Binder design against a bacterial DUF1579 domain-containing protein

Target: MTAPALSERLFAAGPHPDLGEHAATYGRLIGSWRGEYRDPHPAGDEVGPLEVHFGWALEGRAVQDVWLVPDAAAATRRRIMYGTTLRVFDATAKLWRVDWFNARRGAHVHLVGRRIGDDIVQTGYWDDRPQRWCFREVGADAFTWEAHGLDDDGVGWRLQTRFRLIRVR

Starting minibinder: SVERKARRLALVVTRFARKTLPESARRAFVEEFYPEFIEVLRTGDFDDFRRKAERLLRRAAKAMTPEDAARAKDFLRNILMLLYA

Here is the predicted structure of the unmutated complex.
Amino acid sequence: MTAPALSERLFAAGPHPDLGEHAATYGRLIGSWRGEYRDPHPAGDEVGPLEVHFGWALEGRAVQDVWLVPDAAAATRRRIMYGTTLRVFDATAKLWRVDWFNARRGAHVHLVGRRIGDDIVQTGYWDDRPQRWCFREVGADAFTWEAHGLDDDGVGWRLQTRFRLIRVR
Amino acid sequence: SVERKARRLALVVTRFARKTLPESARRAFVEEFYPEFIEVLRTGDFDDFRRKAERLLRRAAKAMTPEDAARAKDFLRNILMLLYA
Repeated sequence: MTAPALSERLFAAGPHPDLGEHAATYGRLIGSWRGEYRDPHPAGDEVGPLEVHFGWALEGRAVQDVWLVPDAAAATRRRIMYGTTLRVFDATAKLWRVDWFNARRGAHVHLVGRRIGDDIVQTGYWDDRPQRWCFREVGADAFTWEAHGLDDDGVGWRLQTRFRLIRVR
Repeated sequence: SVERKARRLALVVTRFARKTLPESARRAFVEEFYPEFIEVLRTGDFDDFRRKAERLLRRAAKAMTPEDAARAKDFLRNILMLLYA
């Protein structure tokens, strides 16, 4: 393990004390996970593998992740994903600022997130489209992840994709 | 941009009012809720808007079916989160 300047400045061993109780919002996700995505499709759902890794970053004031659909020979129509999310707590709003970048597509999504029981609910935009991305039933060894778009009535959320993740270790 | 964000959220608010609110609630919405929503886009005082909007919603819900009141509550939660984003 070398110590290049970026990785030494980026990685942190744990949460910063200033987060207090808010460390628990994403702190249960720290570590490595693998599982599968399931995308609805007219010809039948597209299912394939994925992995995600979460870590404390920036003096433990942030959580960063990497999401990857491995390049192994997957289904004919595999999801194109290799990206990172940076999650920073906004103490004034008492919400997490969440920014996802999919490097393989050059895509960006901005959300704000908060904990609700065993869930984490993140609401924001993909371009001009309202999006809700949720971690569901977050436990020590598993969680479900869902992405939704907002219906035209401003009330309902339509499921667009679901991931199921199991902790590696 | 701020102008683009304002336009897309105003569209969502307007569609909700048309599709979900009974006529009597639409008039209160036009007179009380919508001006506060437009104001918060300018000022950024989200806590003040949240408090006022929740109070208006509780009052309006008394004239709604339980189903419509629940939908209005979900709408407000959506808008508040989208304003913060």

All structures and outcomes here are computed predictions, with no experimental confirmation.

Q: Does the A85E variant bind more tightly or more loosely than the starting design?

A: More loosely, the prediction says. The binder's terminal Ala85 rests against target Val112 and Tyr125 and forms a backbone hydrogen bond with His110. Glutamate keeps no lasting contact, probably being too large and charged for this spot.

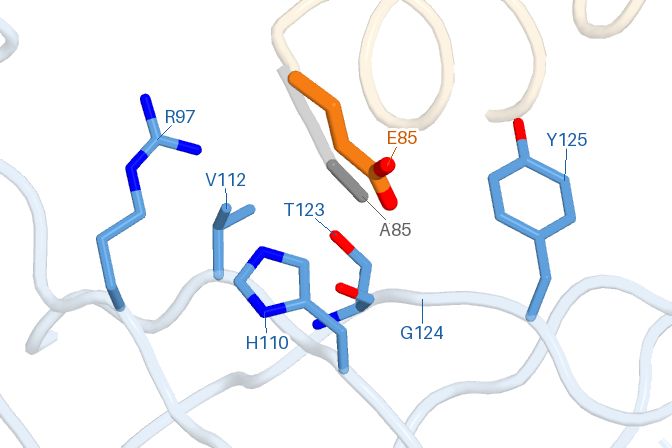
A85E near target His110, Val112 and Tyr125, with the old side chain gray, the new one orange and target residues blue. Here and below, any dashes link polar atoms that lie close in one sampled model; the text goes by what most predictions agree on, which may be fewer bonds.

Q: Is F75L worth making?

A: Probably not; binding is predicted to fall. Both side chains touch target Gly154, but neighboring contacts shift, and binder Arg71 slips off target Val155. The larger ring may support this edge of the interface better.

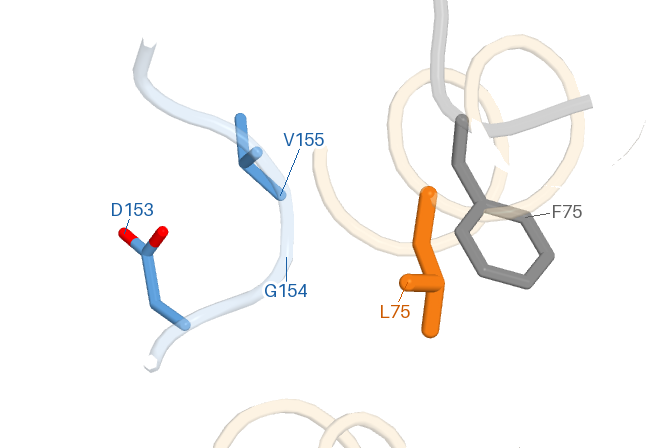
F75L beside target Asp153, Gly154 and Val155.

Q: Good or bad for binding: Y84K?

A: Good, as modelled, and this variant becomes the incumbent. Tyrosine touches target Ala93, Leu95 and Val112, whereas lysine keeps only Leu95. Fewer contacts do not explain a gain, though a flexible chain may fit more easily than a ring.

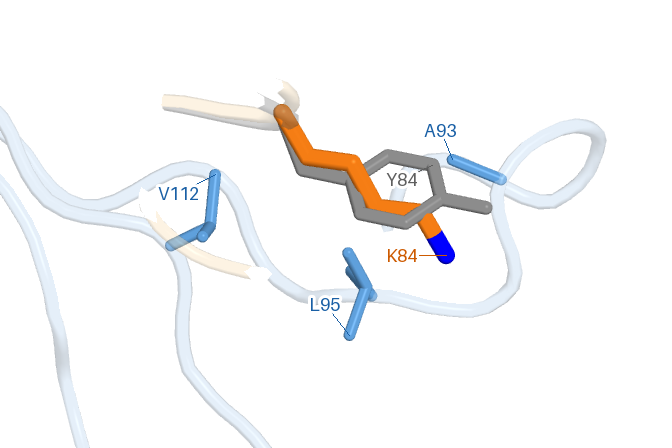
Y84K beside target Ala93, Leu95 and Val112.

Q: With R15L added, does the binder become less sticky?

A: No, it is predicted to become much stickier, so the new incumbent carries Y84K/R15L. In the preceding model, arginine lies against target Asp152 without a salt bridge. Leucine keeps that contact and adds Gly154, suggesting that a compact nonpolar shape suits this loop despite its acidity.

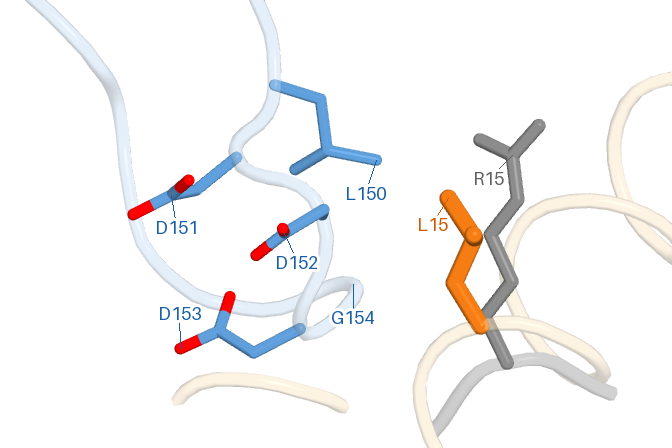
R15L at the target loop containing Asp152 and Gly154.

Q: Does the K84D variant hold on as well as the incumbent?

A: No, its computed hold is weaker. Aspartate keeps lysine's contacts with target Leu95 and Arg97, reaches Val112 and forms a salt bridge with Arg114. However, binder Leu82 and Ala85 lose backbone hydrogen bonds to target Tyr125 and His110, which may outweigh the new charge pair.

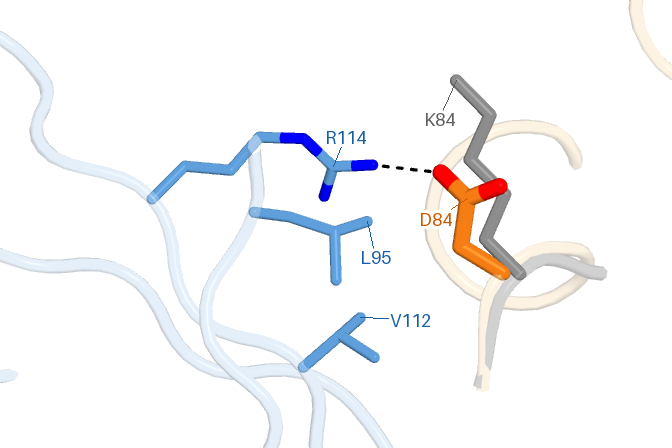
K84D beside target Leu95, Val112 and Arg114.

Q: Does R4L tighten or loosen binding?

A: It is predicted to loosen it. Arginine forms a salt bridge with target Asp128, while leucine finds no stable partner, and binder Leu82 also loses part of its footing. The aspartate seems to need a polar neighbor.

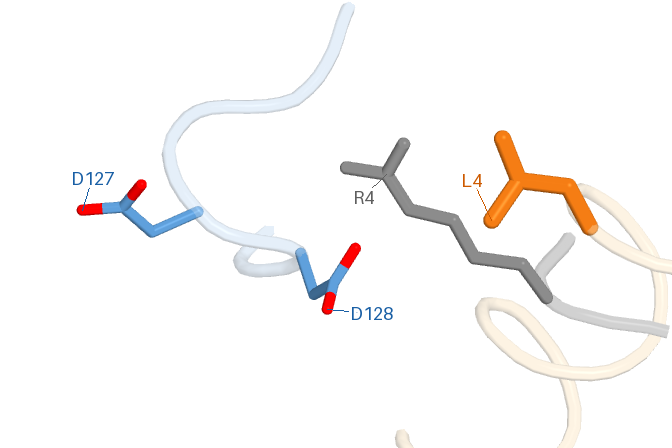
R4L near target Asp127 and Asp128.

Q: What about F16Y, is it worth it?

A: Probably not; a large drop in binding is predicted. Phenylalanine sits against target Val155, but tyrosine moves over to Leu150 and the stretch from Asp152 to Gly154. The added hydroxyl apparently repositions the ring, and binder Leu15 loses its contact with target Gly154.

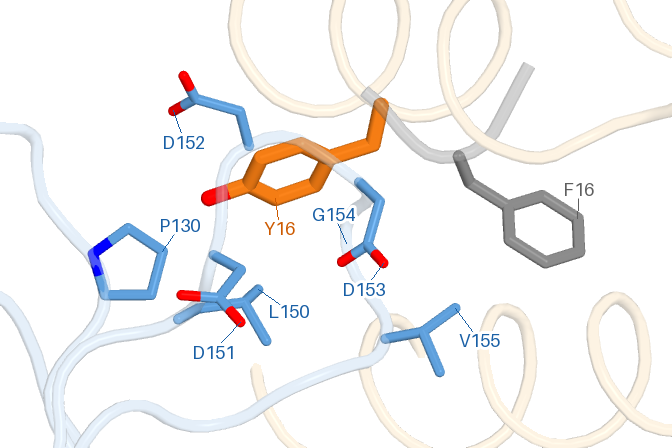
F16Y beside target Leu150, Asp152, Asp153, Gly154 and Val155.

Q: Is R4H good or bad for binding?

A: Neither, by prediction, so the incumbent stays. Histidine trades the salt bridge with target Asp128 for a hydrogen bond. Taken with the leucine result, this suggests that a polar link matters more than a full positive charge.

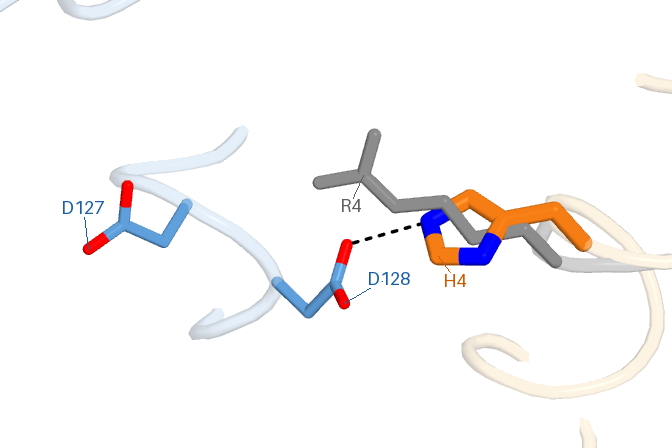
R4H near target Asp127 and Asp128.

Q: Does R71A make the binder less sticky?

A: Yes, less sticky in the model. Arginine lies along target Asp153 and Val155 and pairs with the aspartate's charge. Alanine keeps only Val155, so losing Asp153 is the likely cost.

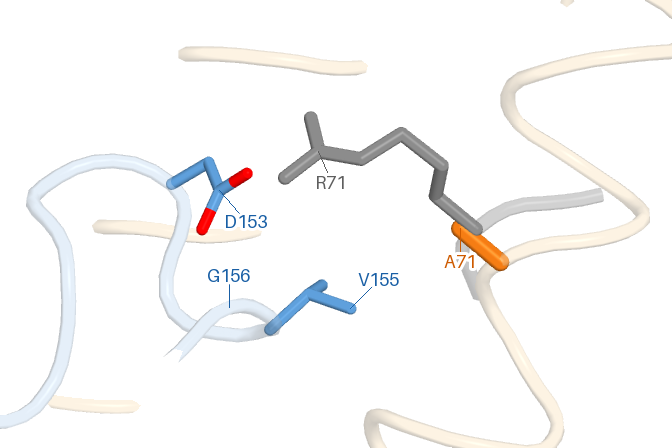
R71A beside target Asp153 and Val155.

Q: Does the K19R variant still hold on as well?

A: Yes, about as well, according to the prediction, and the incumbent keeps lysine. Both residues are long and positive and lean on target Asp153, which plausibly makes them interchangeable.

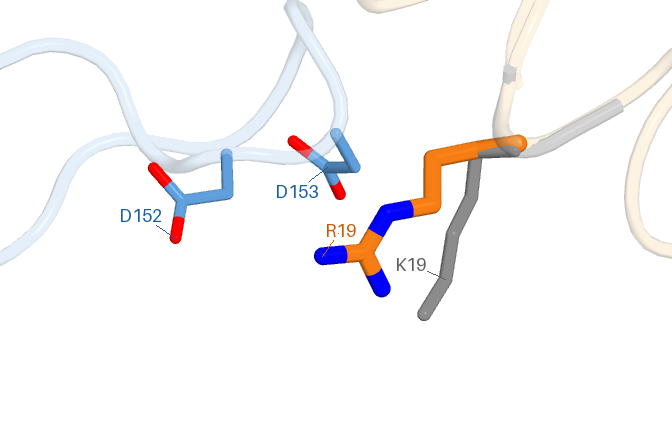
K19R beside target Asp152 and Asp153.

Q: Is binding tighter or looser with V12R?

A: Far looser, as computed. Valine touches only target Leu150. Arginine also reaches Pro130, Asp152 and Gly154 and hydrogen-bonds to the backbone of Leu150 and Asp151, yet binder Leu15 loses target Gly154. Crowding, or the cost of burying a charge, could explain the drop.

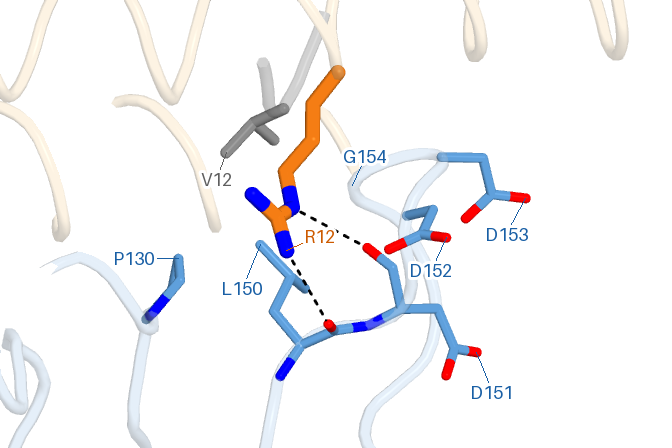
V12R among target Pro130, Leu150, Asp151, Asp152 and Gly154.

Q: Would R8N be worthwhile?

A: Not for binding; little change is expected, and arginine stays. Arginine touches target Tyr125 and forms a salt bridge with Asp128. Asparagine hydrogen-bonds to Asp128 instead, while binder Lys5 takes up contact with Tyr125, perhaps compensating.

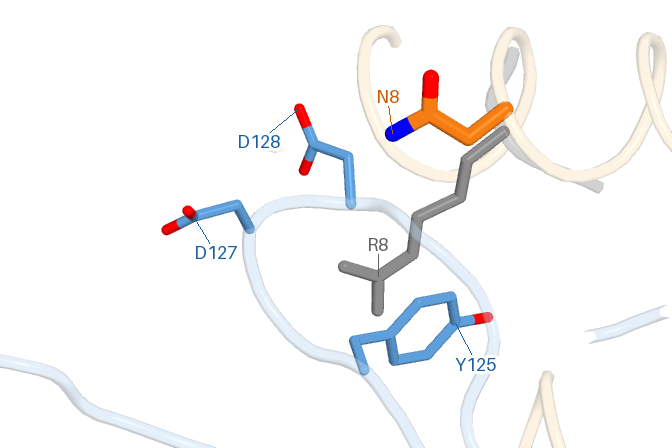
R8N near target Tyr125 and Asp128.

Q: K19I: good or bad?

A: Very bad for predicted binding. Lysine leans on target Asp153, which isoleucine only grazes. Farther along the helix, binder Arg8 loses target Asp128 and binder Val12 loses Leu150. A branched, uncharged residue here seems to shift how the whole helix sits.

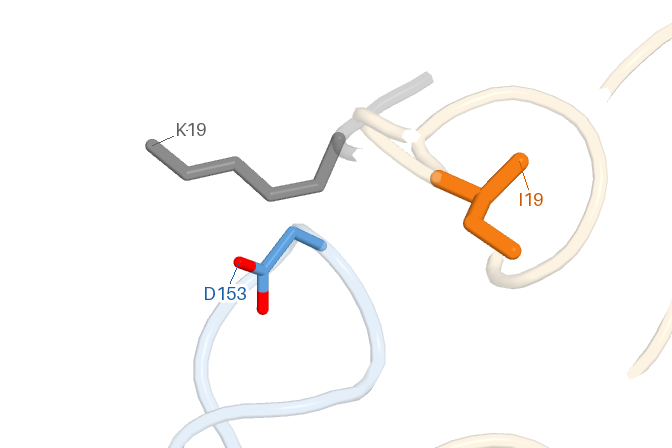
K19I near target Asp153, with the old binder laid onto the new pose.

Q: Is the L82V variant any less sticky?

A: Yes, it is predicted to be much less so. Leucine nestles among target Thr123, Gly124, Tyr125 and Pro130, with a backbone hydrogen bond to Tyr125. The shorter valine keeps only Thr123 and Pro130, and binder Lys84 and Ala85 lose their backbone hydrogen bonds. Leucine probably anchors this end of the binder.

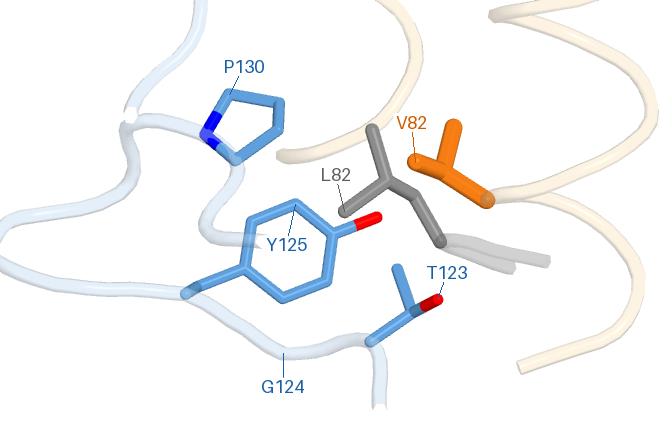
L82V among target Thr123, Gly124, Tyr125 and Pro130.

Q: Does the binder keep its hold with M81A?

A: No, the modelled hold weakens. Both residues touch target Thr123, so the contacts give no clear explanation, although alanine offers less nonpolar surface.

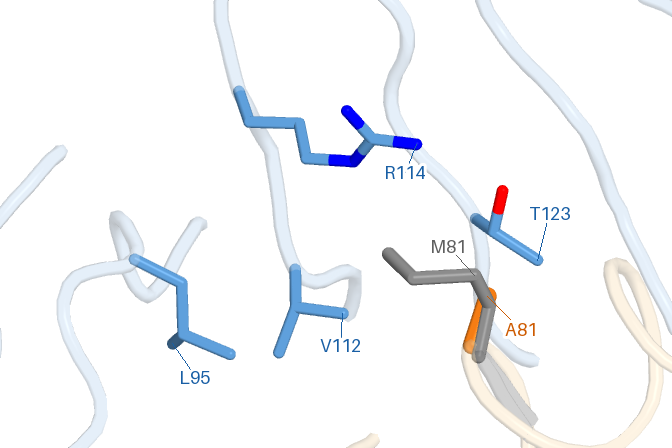
M81A near target Val112, Arg114 and Thr123.

The best design overall carries Y84K/R15L and is predicted to bind far better than the start.

Final sequence: SVERKARRLALVVTLFARKTLPESARRAFVEEFYPEFIEVLRTGDFDDFRRKAERLLRRAAKAMTPEDAARAKDFLRNILMLLKA

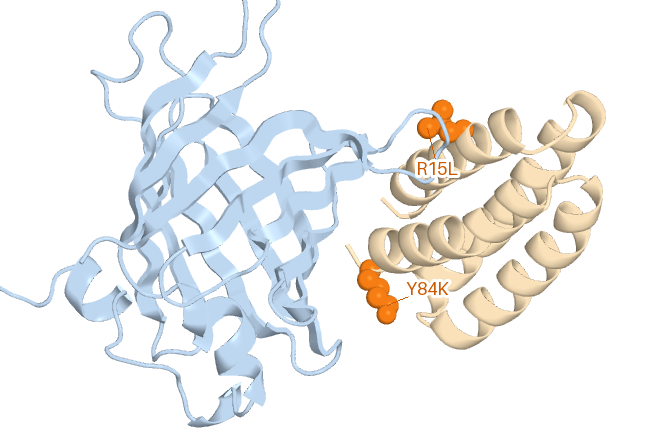
The final complex, with the target pale blue, the binder pale orange and the changed side chains as orange spheres.

Along the binder's first helix, the predictions favor nonpolar residues of the right size: Val12 on target Leu150, Leu15 on Asp152 and Gly154, and Phe16 on Val155. Around them, they favor long positive side chains at binder positions 19 and 71 facing target Asp153, and polar partners at 4 and 8 for Asp128.

On the binder's last helix, they favor Leu82 as the anchor by target Tyr125, bulky nonpolar residues at 75 and 81, lysine at 84 and a small terminal Ala85. Binder Asn78, never varied, hydrogen-bonds to target Val155 and Trp157.

The predictions disfavor shortening Leu82, stripping polarity from positions 4, 19 or 71, placing acids at 84 or 85, and swapping in larger polar residues at 12 or 16. Extra contacts, even a salt bridge, can accompany weaker predicted binding when neighboring contacts are disturbed.